# Fitting an antibody to a mixed surface on cobalamin synthesis protein P47K

How does an antibody cover an oily patch without stranding the polar groups around it? The site on this target, cobalamin synthesis protein P47K from Betaproteobacteria, spans helices and strands where leucine, valine and methionine lie beside charged side chains and exposed backbone. Burying the hydrocarbon is generally favorable, but any polar group cut off from water needs a new partner.

Target sequence: MHHHRDDIHSFVFESERAFDPMKLERYIGSLTSVYGPDMLRYKGVLYLDGVDRRVVFQGVHMLAVSDALDPWGTRTPSSKIVFIGRNLPEEAICRGLATCLVR

Starting antibody Fv: VH: EVQLVESGGGLIQPGGSLRLSCSASEFTFSDYDMTWVRQAPGKGLEWVSIIYDNGDTNYADSVKGRFSISRDDSRNTLYLQMNSLRAEDTAVYYCARFGHSFLAPFKGIGFDIWGQGTMVTVSS VL: QSALTQPPSASGSPGQSVTISCTGTRSDGGKLYGVSWYQQHPGKAPKLIISEANNRPSGVPARFSGSKSGNRASLTVSGLQTEDEADYYCSSIDLDKASFVFGTGTKVTVL

This is the structural model for those sequences.
């Protein structure tokens, strides 16, 4: 007998390379358009090119929000994004996120 | 200029049905999330429903199961099908565009374009 | 569902400042996300005046400003003018329900 619901799992994307904010927003928009209903929660701290502050973002399905936090200061800037959802294609998502990094 | 124009409001008895329309112009309708927001006479604003550019929907608890939002991107038109109407559904219904730019240099979230509204009265 | 709490009214003389609060409830976790502010003149549709806690859309006068901390957001109208007499509403995103909530509204009177 088949399960009535799919397994829920999580994965993490990390990088010390900055994101291009415009590329990242376009990618998240495309990602939520395809997988939004199955993206139960996603959140992280972002290192954005051209932004001296830590940026927190989080979302549920199609809705994402962000807030600027304190400056990076002496911390090594890095992004860490946690995804929680159903049947999410981890490799494809991480590869897509990597295309949004500056060189 | 960017415009939203609602139509289809009127007087209806409790338990009845009504379909609202919202015509959009001067922007790429298929790129935007669209919403309905209502305001009972002398009262505040209440969010009713959203339809995203990919067609997914969500509703306020007060209207779930009774209201259905839809869009026709080829006609630049948003719809709200209202069934099982109640007296508390009496309100001006506004069509609104939802702007959702959460990271780009011009970050902004909100209902950035509104129609003039159409009045729905549910009365015996 | 739960409306955000705003004072029912506020007033000031021309040239003064008026500040309107918008407060989330403890039952929703107490944090405000995606706060925006709307101005509504009698018989007219609402107009977005502050996007996020503090971004002002093009064409909105600089005397309108916003801020946010924790479960509280504020709209300040400085240099109050007679055309600022209107109803003002805040709005926030309820991330748990993927839905939107408006504040109870504040009538601003210019004396």
């Amino acid at each position: 007998m088949h399960h009535h619901r799919d397994d829920i799992h999580s994965f993490v994307f990390e990088s010390e390379r900055a994101f291009d904010p415009m590329k990242l927003e376009r990618y998240i928009g495309s990602l939520t358009s395809v997988y939004g209903p199955d993206m139960l929660r996603y959140k992280g701290v972002l290192y954005l090119d051209g932004v001296d502050r830590r940026v927190v973002f989080q979302g549920v399905h199609m809705l994402a929000v962000s807030d600027a936090l304190d400056p990076w200061g002496t911390r090594t800037p890095s992004s860490k994004i946690v995804f929680i959802g159903r049947n999410l294609p981890e490799e494809a998502i991480c590869r897509g996120l990597a295309t949004c990094l500056v060189r | 200029e960017v415009q939203l124009v609602e139509s289809g409001g009127g007087l209806i008895q409790p338990g009845g049905s009504l379909r609202l329309s919202c015509s959009a112009s001067e922007f790429t309708f298929s790129d935007y999330d669209m919403t309905w927001v209502r305001q009972a006479p002398g009262k505040g604003l209440e969010w009713v429903s959203i339809i995203y550019d990919n067609g997914d929907t969500n509703y306020a608890d007060s209207v779930k199961g009774r209201f259905s939002i839809s869009r026709d991107d080829s006609r630049n038109t948003l719809y709200l099908q209202m069934n099982s109407l109640r007296a508390e559904d009496t309100a001006v219904y506004y069509c609104a565009r939802f702007g959702h730019s959460f990271l780009a240099p011009f970050k902004g979230i909100g209902f950035d374009i509104w129609g003039q509204g159409t009045m729905v009265t549910v009365s015996s | 569902q739960s409306a955000l709490t705003q004072p029912p009214s506020a007033s000031g003389s021309p040239g003064q400042s008026v500040t309107i609060s918008c407060t989330g409830t403890r039952s929703d976790g107490g944090k405000l996300y995606g706060v925006s502010w709307y101005q509504q003149h009698p018989g007219k549709a609402p107009k977005l005046i502050i996007s996020e806690a503090n971004n002002r859309p093009s064409g909105v006068p600089a005397r309108f400003s916003g801020s946010k901390s924790g479960n509280r957001a504020s709209l300040t109208v400085s240099g109050l003018q007679t055309e600022d007499e209107a109803d003002y509403y805040c709005s926030s995103i309820d991330l748990d329900k993927a839905s939107f909530v408006f504040g109870t509204g504040t009538k601003v009177t210019v004396l």

All structures and outcomes here are computed predictions, and none is measured. Numbering is sequential along each chain. Antibody residues are marked HC (heavy chain) or LC (light chain), and unmarked residues belong to the target. Each trial makes substitutions in the best design so far, called the template.

## HC I109T/LC G34S

HC I109 in CDR-H3 grazes A64 and V65, while LC G34 in CDR-L1 grazes V65. What do small hydroxyl side chains do here?

Prediction: The pair is beneficial and becomes the template. HC T109 has no steady contact and LC S34 still only grazes V65, so the contacts leave the gain unexplained.

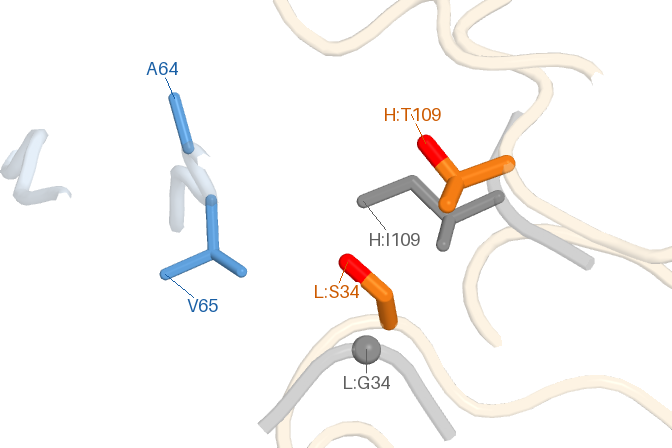
HC I109T/LC G34S near A64 and V65, with old side chains gray, new ones orange and target residues blue. Here and below, any dashes link polar atoms that lie close in one sampled model; the text counts only contacts that most of the models share.

## HC A104L/LC Y33P

The backbone of HC A104 in CDR-H3 hydrogen-bonds to E25. LC Y33 in CDR-L1 bonds to Q58 and rests on V65. How do leucine and proline compare?

Prediction: This design is far less likely to bind, by the model. HC L104 loses steady contact, and LC P33 keeps V65 but not Q58. Lost hydrogen bonds or a proline-distorted loop could be responsible.

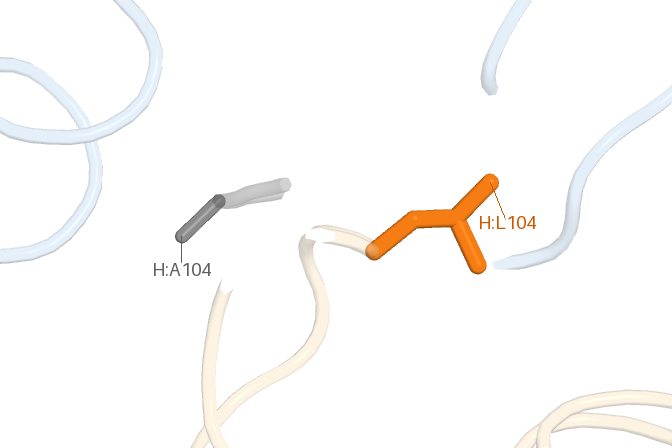
HC A104L, with the old binder laid onto the new pose and no target residue near enough to draw.

## HC D53N/LC L95N

HC D53 in CDR-H2 skims S33, and LC L95 in CDR-L3 lies against Q58, G59, V60 and L63. What happens when both become asparagine?

Prediction: The effect is strongly deleterious. HC N53 still skims S33. LC N95 meets Q58 and V65 and bonds to the L63 backbone, but leaves G59 and V60. The new bond probably cannot repay the lost hydrophobic cover.

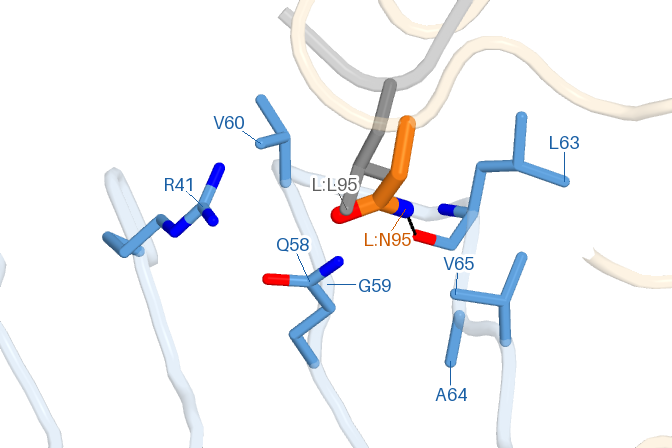
LC L95N beside Q58, G59, V60, L63 and V65.

## HC G99V/S101R

In CDR-H3, HC G99 has no steady contact and HC S101 hydrogen-bonds to E25. How do valine and arginine fare?

Prediction: Binding becomes more likely, by the model, and both substitutions enter the template. HC R101 only brushes E25, with no salt bridge, and HC V99 makes no steady contact. Valine may restrict the loop's flexibility, but the contacts offer no explanation.

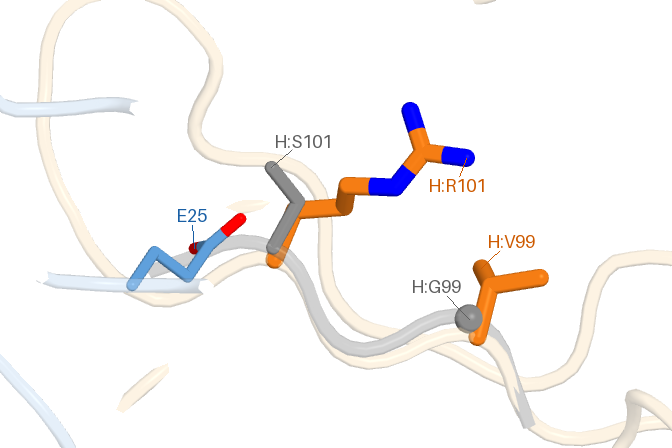
HC G99V/S101R near E25.

## HC Y52F/H100I

HC Y52 in CDR-H2 covers M62 and L63. HC H100 in CDR-H3 touches L63 and A64 and bonds to the A64 backbone. What if both lose their polar groups?

Prediction: The pair is deleterious. Both replacements keep their packing partners, but the A64 bond disappears. That loss, or isoleucine's branching close to the backbone, may contribute.

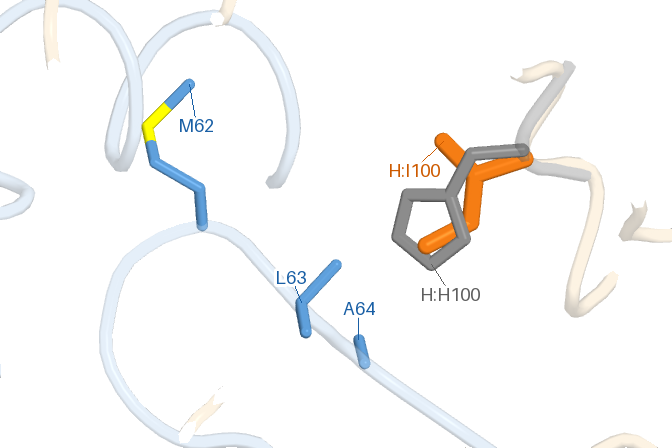
HC H100I beside M62, L63 and A64.

## HC H100F/LC S34V

HC H100 packs against L63 and bonds to A64, while LC S34 lightly touches V65. Do phenylalanine and valine suit these spots?

Prediction: The model makes binding much less likely. HC F100 packs on L63 and A64 without the hydrogen bond, and LC V34 settles against V65. The larger ring may fit poorly, though neither substitution is isolated.

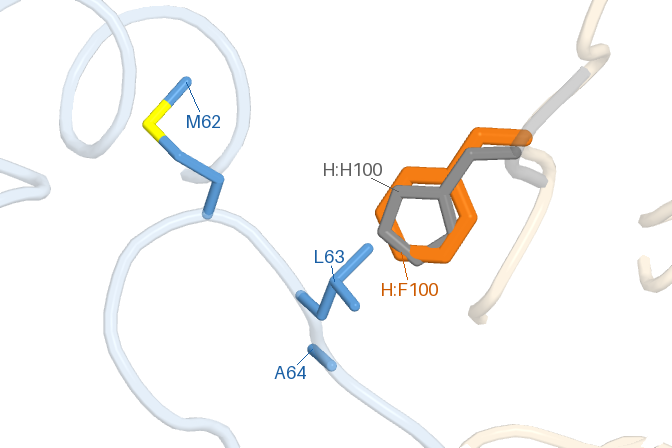
HC H100F beside M62, L63 and A64.

## HC Y52I/LC F100A

The rings of HC Y52 and LC F100, in CDR-L3, both contact L63, and the tyrosine also meets M62. What comes of smaller aliphatic side chains?

Prediction: They are strongly deleterious. HC I52 retains only M62, LC A100 has no steady contact, and LC L95 also slips off L63. Uncovering this target leucine is the likely cost.

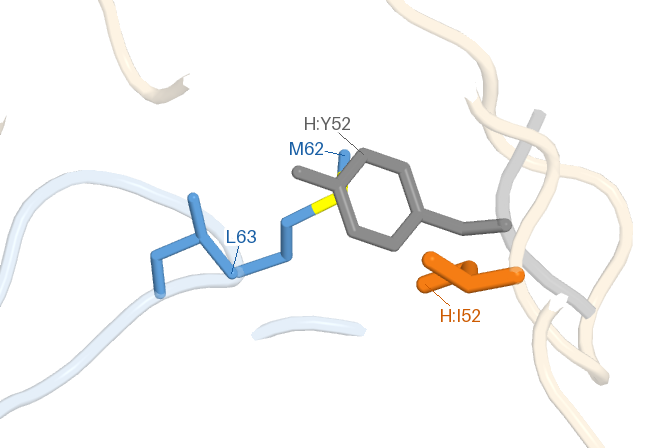
HC Y52I beside M62 and L63.

## LC I93W/A98M

In CDR-L3, LC I93 grazes L63 and V65, and LC A98 grazes V60, H61 and L63. What does added bulk do?

Prediction: The design is far less likely to bind, by the model, which cannot place it with confidence. Crowding is plausible, but there are no reliable contacts to confirm it.

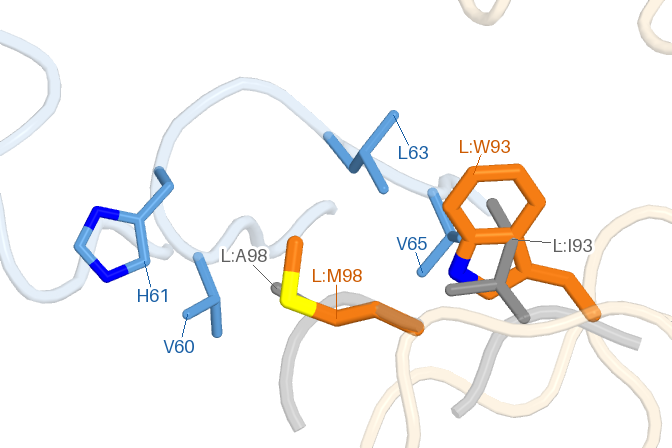
LC I93W/A98M near V60, H61, L63 and V65.

## HC Y52F/D56N

In CDR-H2, HC Y52 covers M62 and L63, while HC D56 skims P37 and M62. What follows from removing a hydroxyl and a charge?

Prediction: The change is neutral, so the template stays. HC F52 keeps both partners, and HC N56 packs against P37 and M62. The tyrosine hydroxyl seems dispensable, which points toward HC H100I in the earlier HC Y52F/H100I loss.

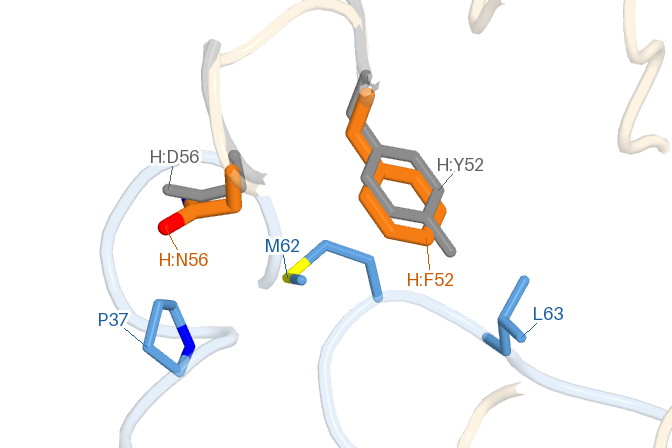
HC Y52F/D56N beside P37, M62 and L63.

## HC H100L/K107Y

In CDR-H3, HC H100 sits on L63 and A64, bonding to the A64 backbone, and HC K107 bonds to the S66 backbone. How do leucine and tyrosine perform?

Prediction: Binding is about as likely as before, by the model, and the template is kept. Both bonds vanish, HC L100 retains L63, and HC Y107 reaches M22 and E25. New packing may offset the losses, so the histidine's bond is apparently not essential.

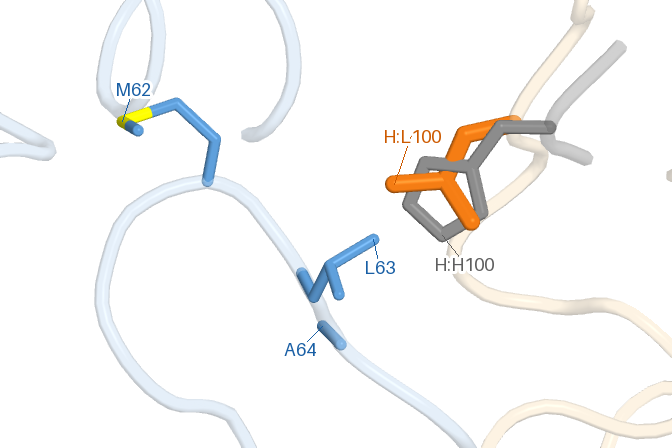
HC H100L beside M62, L63 and A64.

## HC L103Q/LC S34K

HC L103 in CDR-H3 nestles against L24, E25 and L48, with a backbone bond to E25. LC S34 grazes V65. What do long polar side chains bring?

Prediction: The result is strongly deleterious. HC Q103 only brushes E25 and S66, while LC K34 lies against V65. Glutamine probably suits the leucine-lined recess poorly, and lysine's charge may add a penalty.

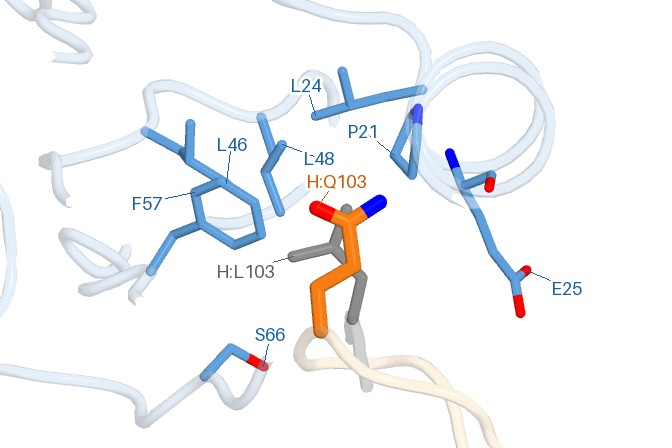
HC L103Q among L24, E25, L46, L48 and S66.

## HC L103Y/LC S99W

HC L103 contacts L24, E25 and L48, and LC S99 in CDR-L3 skims L63. How do large aromatics fit?

Prediction: Binding is less likely, by the model. HC Y103 keeps the E25 backbone bond and L48 but trades L24 for P21, while LC W99 still only skims L63. The recess seems better matched to leucine's shape.

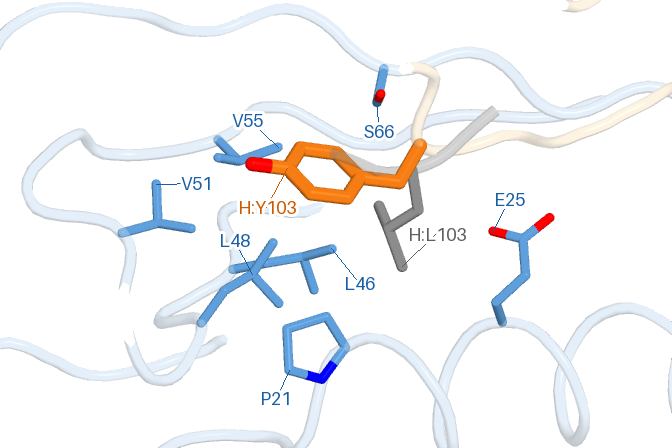
HC L103Y among P21, E25, L46 and L48.

## HC R101F/LC Y33D

HC R101 brushes E25, while LC Y33 bonds to Q58 and rests on V65. What is the effect of phenylalanine and aspartate?

Prediction: Together they are deleterious, even though HC F101 packs on E25 and LC K31 gains a salt bridge to D67. LC D33 keeps V65 but loses Q58. As with proline here, the missing tyrosine bond is a plausible cause.

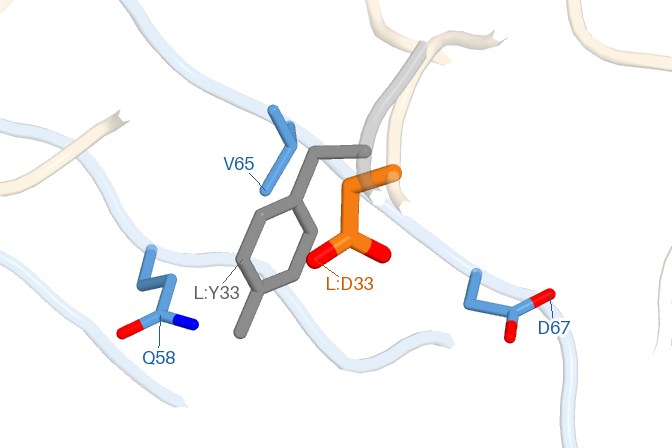
LC Y33D beside Q58, V65 and D67.

## HC F106I/LC L95E

HC F106 in CDR-H3 touches M22, and LC L95 covers Q58, G59, V60 and L63. What do isoleucine and glutamate make of these places?

Prediction: The model finds binding far less likely. HC I106 loses steady contact. LC E95 bonds to Q58 and meets V65, but leaves G59, V60 and L63, while LC Y33 loses its Q58 bond. Like asparagine, glutamate probably makes a poor cover for this patch.

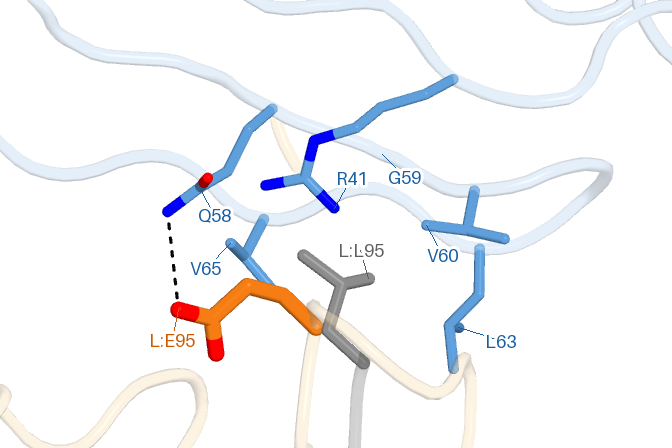
LC L95E beside Q58, G59, V60, L63 and V65.

## HC D53N/R101T

HC D53 has no steady contact in this template, and HC R101 brushes E25. What happens with both charges removed?

Prediction: The pair is beneficial and joins the template. HC N53 grazes S33, and HC T101 grazes E25 and A64. Nearby, HC F102 gains G29 and HC L103 gains I28, so CDR-H3 may seat better against the helix. The result also suggests that LC L95N drove the earlier HC D53N/LC L95N loss.

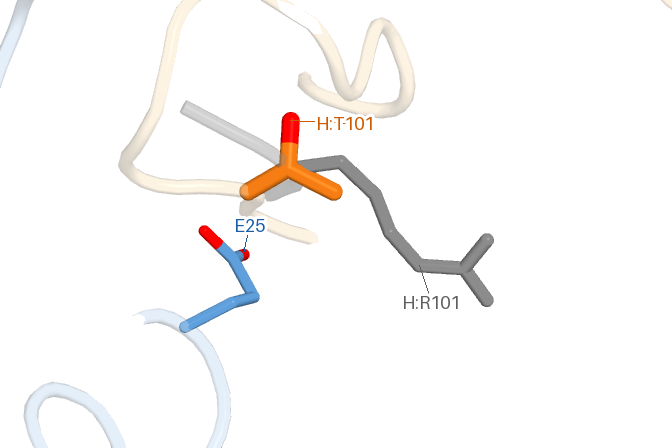
HC R101T near E25.

## LC S34L/D96Y

LC S34 skims V65, and LC D96 in CDR-L3 forms a salt bridge with R41. How do leucine and tyrosine compare?

Prediction: The outcome is neutral and the template stands. LC L34 packs on V65, while LC Y96 lies against R41 and hydrogen-bonds to it. These contacts may stand in for the charge pair.

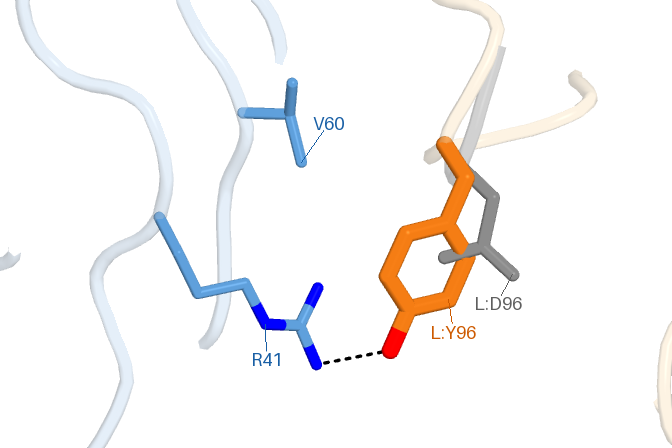
LC D96Y beside R41 and V60.

## HC D56A/F102I

HC D56 contacts P37 and M62. HC F102 in CDR-H3 packs against E25, I28, G29 and A64, and its backbone bonds to E25 and S66. What if both shrink?

Prediction: The model sees about the same chance of binding, and neither substitution is kept. HC A56 retains M62. HC I102 packs on F57 and A64 and preserves the backbone bonds, which may matter more than the ring.

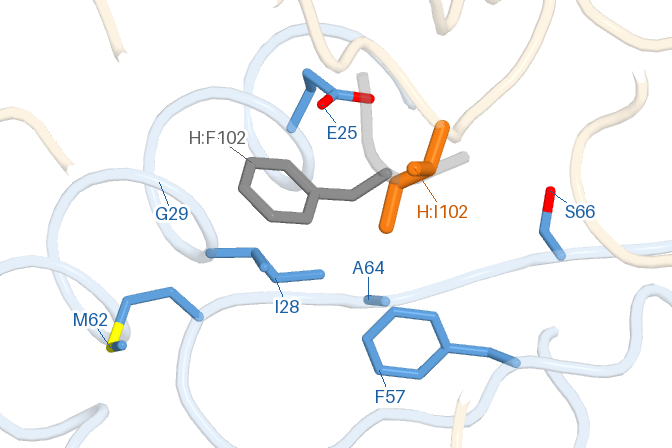
HC F102I among E25, I28, G29, F57, A64 and S66.

## HC F106L/LC F100A

HC F106 now spans P21, M22 and E25, and LC F100 contacts L63. What comes of replacing both rings?

Prediction: This is deleterious, leaving the template unchanged. HC L106 keeps only M22, LC A100 has no steady contact, and HC H100 stops packing on L63. Thinner cover on both helix and strand is the likely reason.

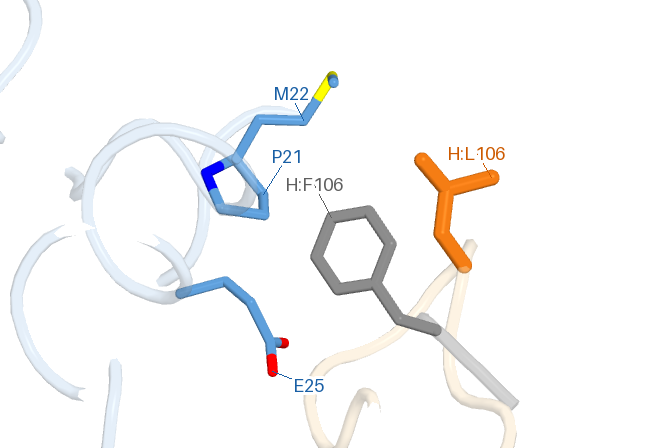
HC F106L beside P21, M22 and E25.

## The resulting design

The best design carries HC D53N/G99V/S101T/I109T and LC G34S. By the model, it is far more likely to bind than the starting antibody, and its interface is confidently predicted.

Final sequence: VH: EVQLVESGGGLIQPGGSLRLSCSASEFTFSDYDMTWVRQAPGKGLEWVSIIYNNGDTNYADSVKGRFSISRDDSRNTLYLQMNSLRAEDTAVYYCARFVHTFLAPFKGTGFDIWGQGTMVTVSS VL: QSALTQPPSASGSPGQSVTISCTGTRSDGGKLYSVSWYQQHPGKAPKLIISEANNRPSGVPARFSGSKSGNRASLTVSGLQTEDEADYYCSSIDLDKASFVFGTGTKVTVL

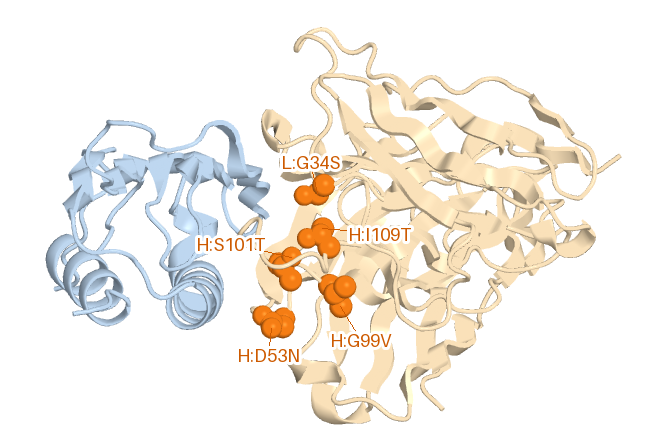
The whole final complex, with the target pale blue, the binder pale orange and side chains that differ from the start as orange spheres.

## What this target wants

The predictions favor hydrophobic cover centered on L63, supplied by HC Y52, F98 and H100 and by LC I93, L95 and F100. In particular, they favor an aromatic ring at HC 52 and LC 100 and leucine at LC 95. At the rim, they favor LC Y33 bonding to Q58, and aspartate or possibly tyrosine at LC 96 facing R41.

On the helical side, the model prefers leucine at HC 103, phenylalanine at HC 106 and a hydrophobic residue at HC 102, with the CDR-H3 backbone bonded to E25 and S66. Histidine is a reasonable choice at HC 100, although leucine is tolerated alongside HC K107Y.

The predictions argue against polar side chains at LC 95 or HC 103, trimming the rings around L63, and enlarging LC 93 and 98 together. The predicted gains all come from positions with little or no packing against the target, which favors keeping the hydrophobic core and varying its surroundings. Because substitutions come in pairs, each single-position preference remains an inference.